# Nanobody residues facing a DUF5615 domain-containing protein from Terriglobia

Target, DUF5615 domain-containing protein: MKSSQQFTNEEDLVELSKQGYFTIMLDENLRVLEAALEDDGFKVVVPHPGLKDETLKRQARGWAILTKNSRDFIDEAVRYDYDVIGIEDIKFVDGKTDRTNETVRKISSAVRRSQLATRKGNFSLKIRDNGSFHLEQLV

Starting nanobody, numbered sequentially along the chain: QVQLVESGGGLVQPRGSLRLSCAASGFTGNPYSMSWYRQAPGKEREMVSTIQIAIGGTNYSDSVKGRFTISRDNAKNTVYLHMNSLKPEDTAVYYCNAEKRNLNPWGQGTQVTVSS

The two are predicted to dock like this:
Amino acid sequence: MKSSQQFTNEEDLVELSKQGYFTIMLDENLRVLEAALEDDGFKVVVPHPGLKDETLKRQARGWAILTKNSRDFIDEAVRYDYDVIGIEDIKFVDGKTDRTNETVRKISSAVRRSQLATRKGNFSLKIRDNGSFHLEQLV
Amino acid sequence: QVQLVESGGGLVQPRGSLRLSCAASGFTGNPYSMSWYRQAPGKEREMVSTIQIAIGGTNYSDSVKGRFTISRDNAKNTVYLHMNSLKPEDTAVYYCNAEKRNLNPWGQGTQVTVSS
């Protein structure tokens, strides 16, 4: 494989039509991913602990919620206007650097390849342990 | 120390082309975004183009859309502005800007002059 310089950005770049910046809000149990996601260039928000579910979902307006519990967020995604990135099927051990970086690489790849950030509407992006994904528009 | 260094500015005739470069150093990992701004004499600094690094998403101001293209070389941590179909109105100092967490550094600027 040639160096990444031959493939940098041309095939991966898309003009955004969505207003605002793409932002990932981390489910509380995923704080360990914060630094690695930011190192890959994501804008990341960690909610204050103890917020009521409704308040937390309102804070996520216009953002994507990263979670191991997609079922808790999908039914209200359209109402509160957020996307869901589910990683419940990724075998992830909290606090292990190797697993953290691998998980973030899968998230970065899936978000880019699915073009989640460019799409109008609300979506569920479910990422599997092998890095494949399923994208579904929510209604 | 985070530093942004622009280069590639110069004098060019209308309908000409230039490529500006912004070399970033000192970041740990990628910034969230890198952007080009410009400021003409007596005017406010305005956004020209932005790239969101993680998602590969680009934005352009209406005044440059279709004529300018932002791109990035990940291996060199460098962002480019490819400027085509240049007009006298594009005359300005062009600044590179990056954003990561609380860091929002600016470069020193590079002059672009478009004159007949």

Every structure here is a computed model, and every effect on binding is a computed estimate that no experiment has tested.

## CDR1 beside Asp39, and CDR2 beside Val14

The first step made one mutation in the binder's CDR1, Asn30 to His. It was predicted to impair binding, so the starting design remained the current lead. Asn30 had paired backbone to backbone with target Asp39, packed against Asp40 and used its side chain to hydrogen-bond the backbone of Asp40. His30 kept the first two contacts but lost the third. The pose also shifted, costing Ile55 its packing on Leu16 and Lys65 its salt bridge with Glu15. The bulkier imidazole ring probably suited this spot less well than the compact amide.

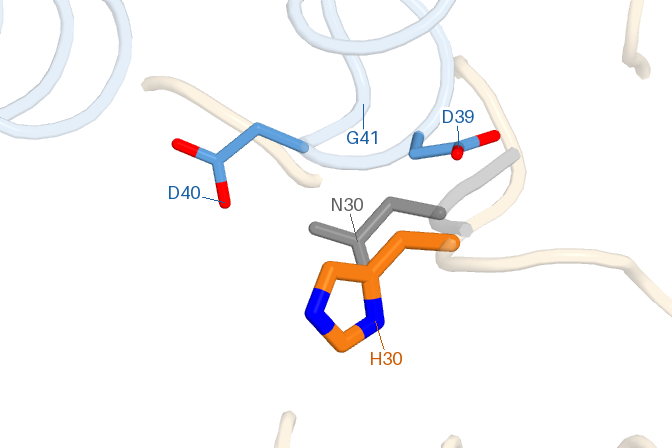
Asn30 to His, with the old binder laid onto the new pose: old side chain gray, new one orange, and target residues Asp39, Asp40 and Gly41 blue. Dashes in these pictures mark polar contacts in a single prediction; some don't hold up in repeat predictions, and the text doesn't count them.

The next step combined Pro31 to Phe in CDR1 with Gly56 to Asn in CDR2. The pair was predicted to improve binding, and both mutations entered the current lead. Residue 31 only grazed target Gly41 before and after. At 56, the backbone pairing with Val14 survived, and the new side chain packed on Leu13, which glycine, having no side chain, could not do. Elsewhere, Lys100 exchanged its salt bridge with Asp39 for a hydrogen bond to the backbone of Glu38. The contacts point towards Asn56, but the two mutations were not tested apart.

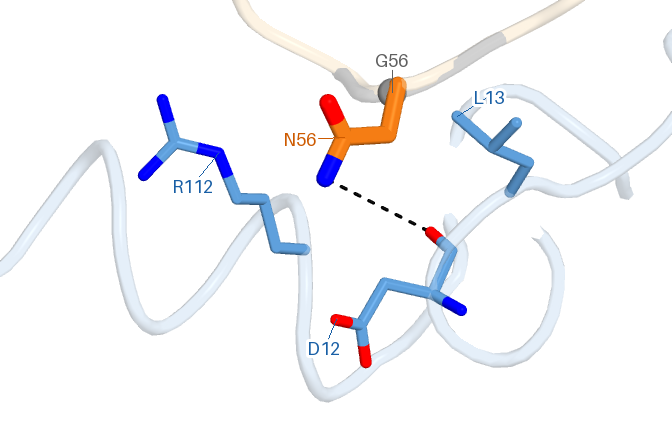
Gly56 to Asn, with target residues Asp12, Leu13 and Arg112.

## The CDR2 loop together with CDR1 and CDR3

Gly57 to Tyr in CDR2 was then joined to Arg101 to Ile in CDR3. This step was predicted to impair binding severely, and the current lead stood. Gly57 had lain lightly against Val14 and Leu16, while Arg101 had packed on Glu38 and formed a salt bridge with it. The model gave no dependable placement for the variant, so its new contacts cannot be read. A large tyrosine where glycine had fitted may have caused crowding, though the pair leaves the blame unassigned.

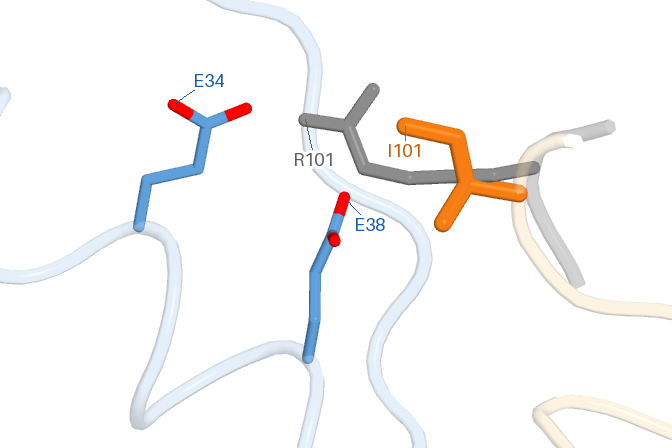
Arg101 to Ile, laid onto the earlier design's pose, with target residues Glu34 and Glu38.

Asn30 to His returned in the following step, now with Ala54 to Tyr in CDR2. Together they were predicted to impair binding by a large margin, and neither was kept. Ala54 had packed on Gly41 and Phe42 while its backbone hydrogen-bonded Arg112. Again no trustworthy pose emerged. Tyrosine is far bulkier than alanine, which may have been too much for so close a contact.

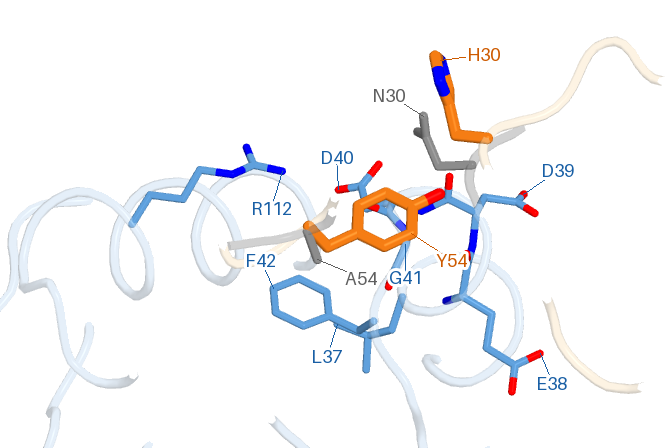
Ala54 to Tyr and Asn30 to His, laid onto the earlier design's pose, with target residues Leu37, Glu38, Asp39, Asp40, Gly41, Phe42 and Arg112.

Next came Tyr32 to Phe in CDR1 with Gly57 to Asp in CDR2. A large loss of binding was predicted, leaving the current lead as it was. Tyr32 had hydrogen-bonded Glu38 and packed on Glu38, Phe42 and Lys43. Phenylalanine keeps the aromatic ring but lacks the hydroxyl, so it could not replace that hydrogen bond; this may have contributed. The variant's position was too uncertain to show more, and Asp57 could equally have done the harm.

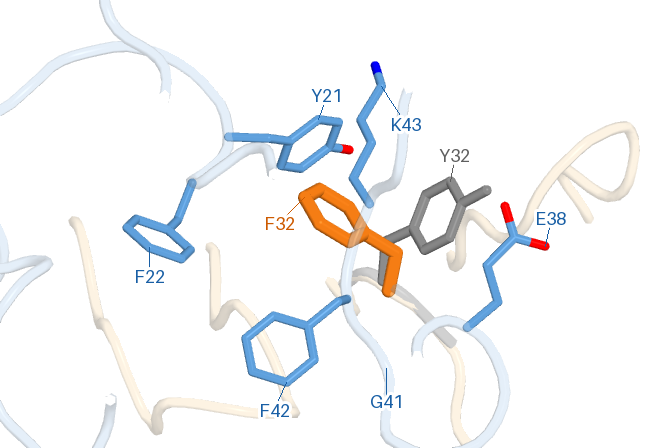
Tyr32 to Phe, laid onto the earlier design's pose, with target residues Tyr21, Phe22, Glu38, Gly41, Phe42 and Lys43.

## The CDR2 isoleucines and Asn30

Two CDR2 mutations followed, Ile51 to Leu and Ile53 to Phe. The combination was predicted to impair binding, and it was set aside. Locally the contacts looked fuller: Leu51 packed on Leu13, which Ile51 had only brushed, and the backbone of residue 53 hydrogen-bonded Arg112. Farther away, however, Tyr32 and Arg101 both lost their packing on Glu38. Those distant losses may have outweighed the local gains.

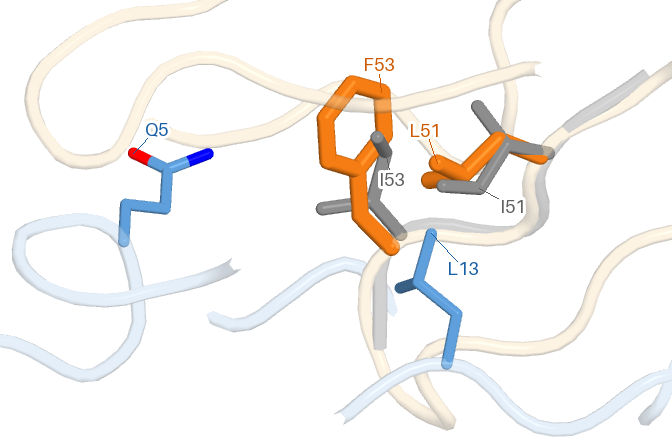
Ile53 to Phe and Ile51 to Leu, with target residues Gln5 and Leu13.

Asn30 to His was next paired with Ala54 to Ser. The predicted effect was a severe impairment of binding, so the current lead did not change. Ser54 retained its neighbor's packing on Gly41 and Phe42 and the backbone hydrogen bond to Arg112. His30 kept its backbone pairing with Asp39 and its packing on Asp40, but the side-chain hydrogen bond to the backbone of Asp39 was gone. The pose moved as well. These modest contact changes do not account for so large a drop.

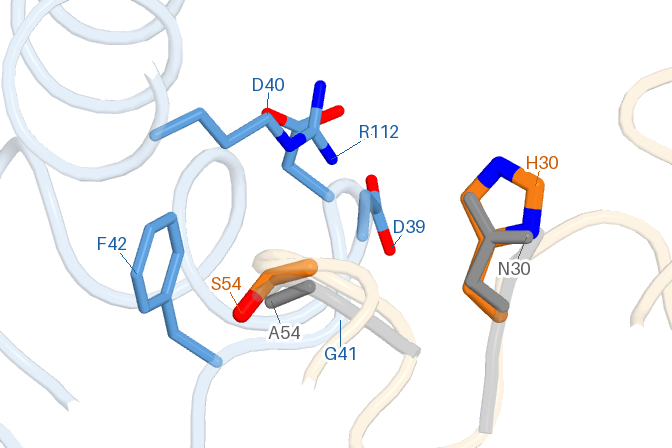
Ala54 to Ser and Asn30 to His, with target residues Asp39, Asp40, Gly41, Phe42 and Arg112.

A single mutation, Asn30 to Tyr, made up the following step. It was predicted to impair binding strongly and was not adopted. Both hydrogen bonds to Asp39 disappeared, and Tyr30 made only slight contact with Asp40. The pose shifted, and Tyr32 and Arg101 no longer packed on Glu38. With no partner mutation present, the change at 30 was responsible; the size of the tyrosine ring is a likely reason.

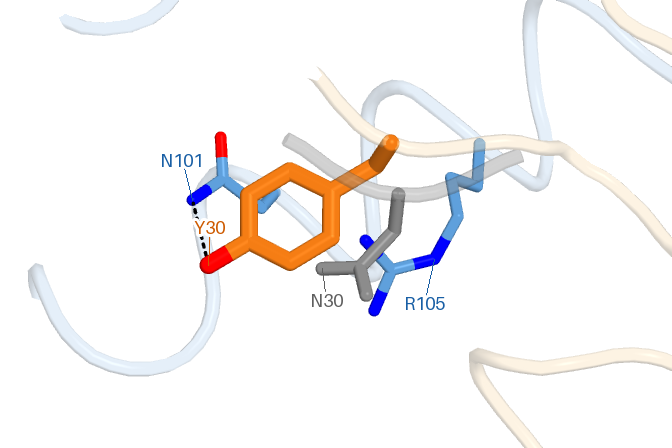
Asn30 to Tyr, with the old binder laid onto the new pose and target residues Asn101 and Arg105.

## CDR2 near Arg112, and CDR3 near Glu38

Ala54 to Leu and Arg101 to Lys were introduced together. They were predicted to impair binding severely, and the current lead was retained. Lys101 preserved the positive charge that had faced Glu38, whereas Leu54 put a larger side chain at the site packed against Gly41 and Phe42. That added bulk may have mattered, but the model found no reliable pose in which to check it.

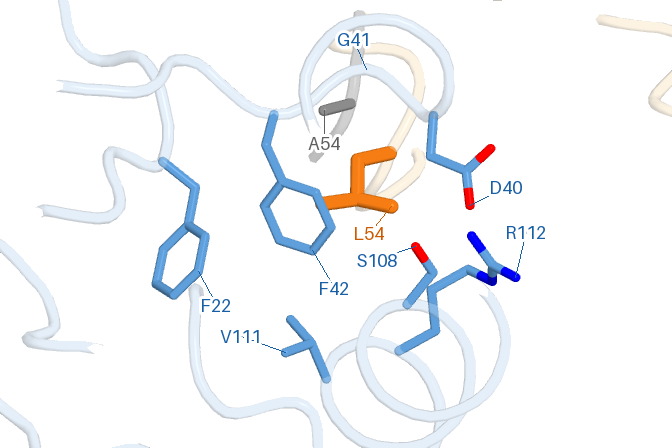
Ala54 to Leu, with target residues Phe22, Asp40, Gly41, Phe42, Ser108, Val111 and Arg112.

In the next step, Ile51 to Pro accompanied Gly57 to Asp. Binding was predicted to be greatly impaired, and both mutations were dropped. Each original residue had touched the target only lightly, Ile51 at Leu13 and Gly57 at Val14 and Leu16. Proline stiffens the backbone and has no backbone NH, so it may have disturbed the loop itself. No clear placement was obtained, and the two effects remain entangled.

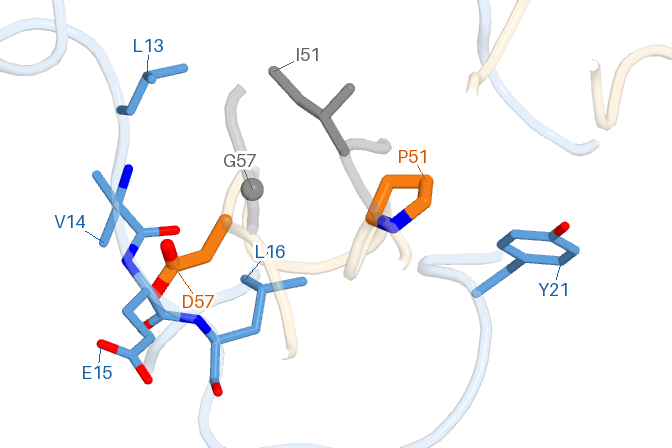
Gly57 to Asp and Ile51 to Pro, laid onto the earlier design's pose, with target residues Leu13, Val14, Glu15, Leu16 and Tyr21.

Ile53 to Ala was tried alone. It was predicted to impair binding by a wide margin, and Ile53 stayed. Both side chains only skimmed Arg112. Elsewhere, Lys100 gained a salt bridge with Asp39, while Asn30 lost its side-chain hydrogen bond to the Asp39 backbone and its packing on Asp40. Alanine's smaller hydrophobic surface may have given the loop less support, though the direct contacts at 53 do not explain the size of the effect.

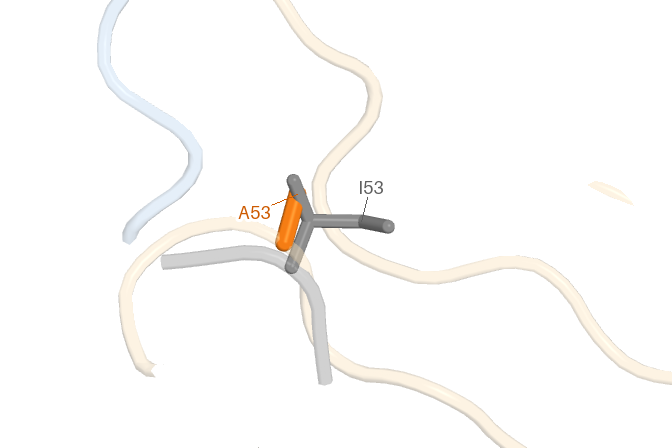
Ile53 to Ala, where no target residue lies close enough to be drawn.

Gly29 to Pro in CDR1 was then combined with Arg101 to Lys in CDR3. The step was predicted to impair binding severely, leaving the current lead intact. Gly29 had only grazed Asp39, and Lys101 again conserved charge. Proline's rigidity may have been unsuitable in a position held by flexible glycine. The pose was too unsure to reveal what became of either contact.

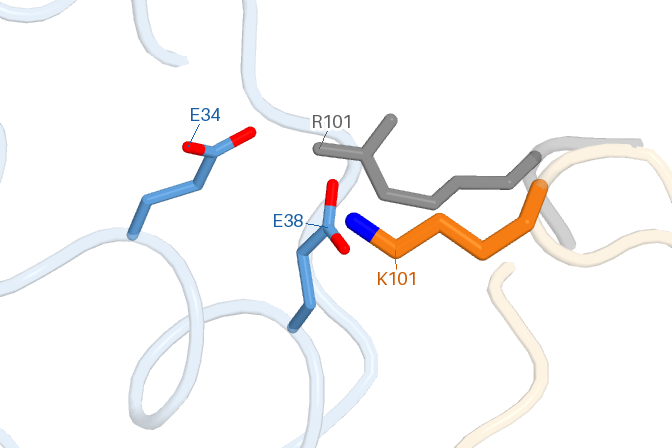
Arg101 to Lys, laid onto the earlier design's pose, with target residues Glu34 and Glu38.

## Residue 32, Ala54 and the CDR3 positions

Tyr32 to Trp came next, as a lone mutation. It was predicted to improve binding, and Trp32 joined Phe31 and Asn56 in the current lead. Trp32 kept the hydrogen bond to Glu38 and the packing on Lys43, added packing on Tyr21, and hydrogen-bonded the backbone of Phe42 through its side chain. It gave up packing on Glu38 and Phe42. Asn59 also gained a hydrogen bond to the backbone of Leu16, while Ile55 lost its contact with Ala117. Tryptophan's broad aromatic surface, combined with an NH group, plausibly suited this mixed site.

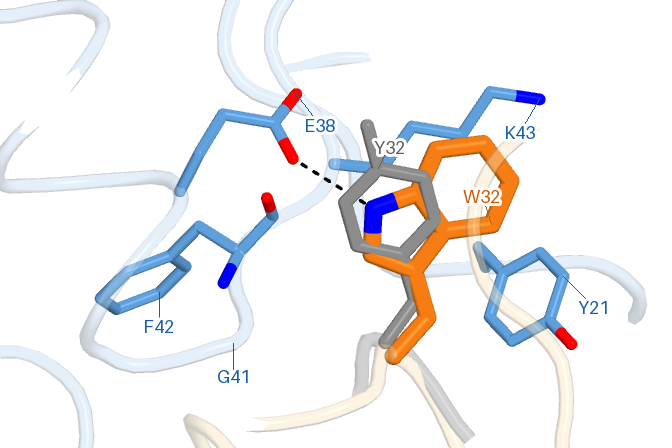
Tyr32 to Trp, with target residues Tyr21, Glu38, Gly41, Phe42 and Lys43.

Ala54 to Arg was also tested singly. It was predicted to impair binding severely, and alanine remained at 54. The long arginine replaced a small residue packed on Gly41 and Phe42, and crowding is again a reasonable inference. Without a dependable pose, the fate of the backbone hydrogen bond to Arg112 is unknown.

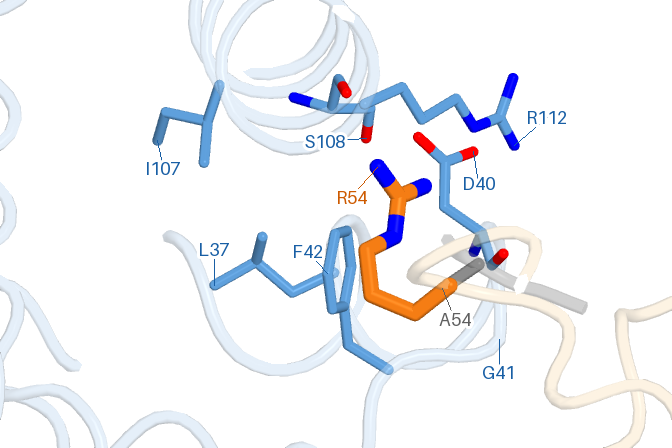
Ala54 to Arg, laid onto the earlier design's pose, with target residues Leu37, Asp40, Gly41, Phe42, Ile107, Ser108 and Arg112.

The following step joined Ala54 to Ser with Lys100 to His in CDR3. A severe impairment of binding was predicted, and neither mutation was carried forward. Lys100 had packed on Glu38 and hydrogen-bonded its backbone. Histidine is shorter and usually carries less positive charge, making it a weaker match for this acidic area. That may have contributed, but the model offered no firm pose and the pair cannot isolate it.

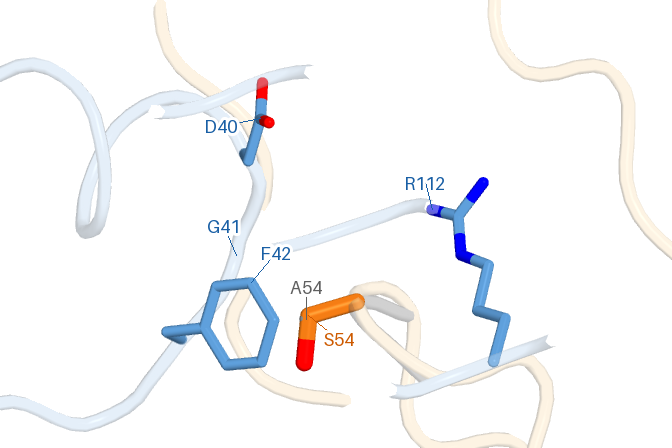
Ala54 to Ser, laid onto the earlier design's pose, with target residues Asp40, Gly41, Phe42 and Arg112.

Phe31 to Pro, restoring the starting residue, was paired with Arg101 to Asn. Together they were predicted to improve binding, and both entered the current lead. Residue 31 still only grazed Gly41. Asn101 had no lasting target contact, so the salt bridge with Glu38 was lost. Asn30 moved its side-chain hydrogen bond from the backbone of Asp39 to that of Asp40, and Trp32 lost its hydrogen bonds to Glu38 and Phe42. The contacts do not explain the gain.

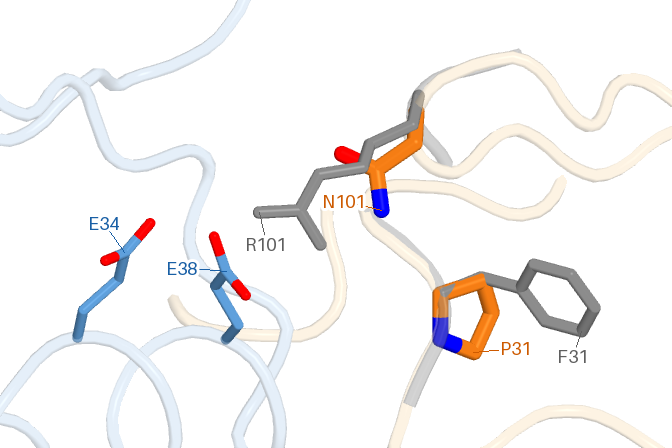
Arg101 to Asn and Phe31 to Pro, with target residues Glu34 and Glu38.

## The complete interface

The last current lead was the best design overall, predicted to bind far better than the start. It differed by three mutations: Tyr32 to Trp, Gly56 to Asn and Arg101 to Asn.

Final nanobody: QVQLVESGGGLVQPRGSLRLSCAASGFTGNPWSMSWYRQAPGKEREMVSTIQIAINGTNYSDSVKGRFTISRDNAKNTVYLHMNSLKPEDTAVYYCNAEKNNLNPWGQGTQVTVSS

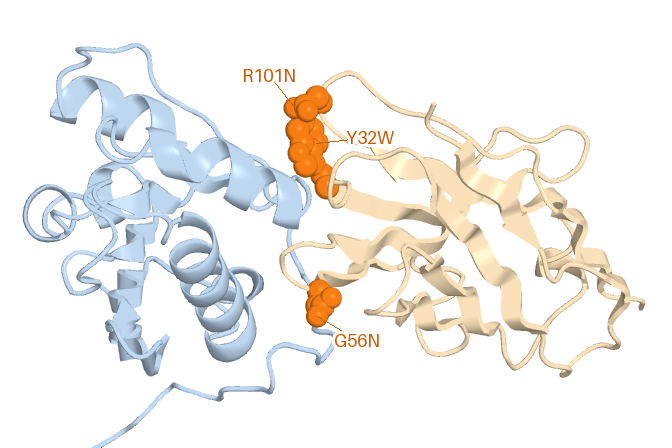
The whole final complex, with the target pale blue, the binder pale orange, and side chains that differ from the start shown as orange spheres.

## What this target wants from a binder

The predictions favor a compact, polar Asn30 that pairs with Asp39 and reaches the backbone of Asp40. Histidine and tyrosine each fared worse there when tested alone. At 32, they favor a broad aromatic side chain that packs on Tyr21 and Lys43. Tryptophan improved on tyrosine by itself; phenylalanine failed only in company with Asp57.

In CDR2, Ala54 should stay small against Gly41 and Phe42. Arginine failed alone, while tyrosine, leucine and serine failed in combinations. Ile53 is also worth keeping, since alanine alone was strongly unfavorable. Asn56 is promising: in the final model it packs on Leu13 and hydrogen-bonds the backbone of Glu10, although it arrived with another mutation. Gly57 is best left alone, with the caution that tyrosine and aspartate were tried only in pairs.

In CDR3, Lys100 suits the acidic surface at Glu38, but the evidence against histidine is shared with Ser54. Arg101 appears dispensable, as asparagine was accepted alongside Pro31; a salt bridge in a model is therefore no guarantee that a residue is essential. Proline at 29 or 51 is a risk, again judged only from pairs.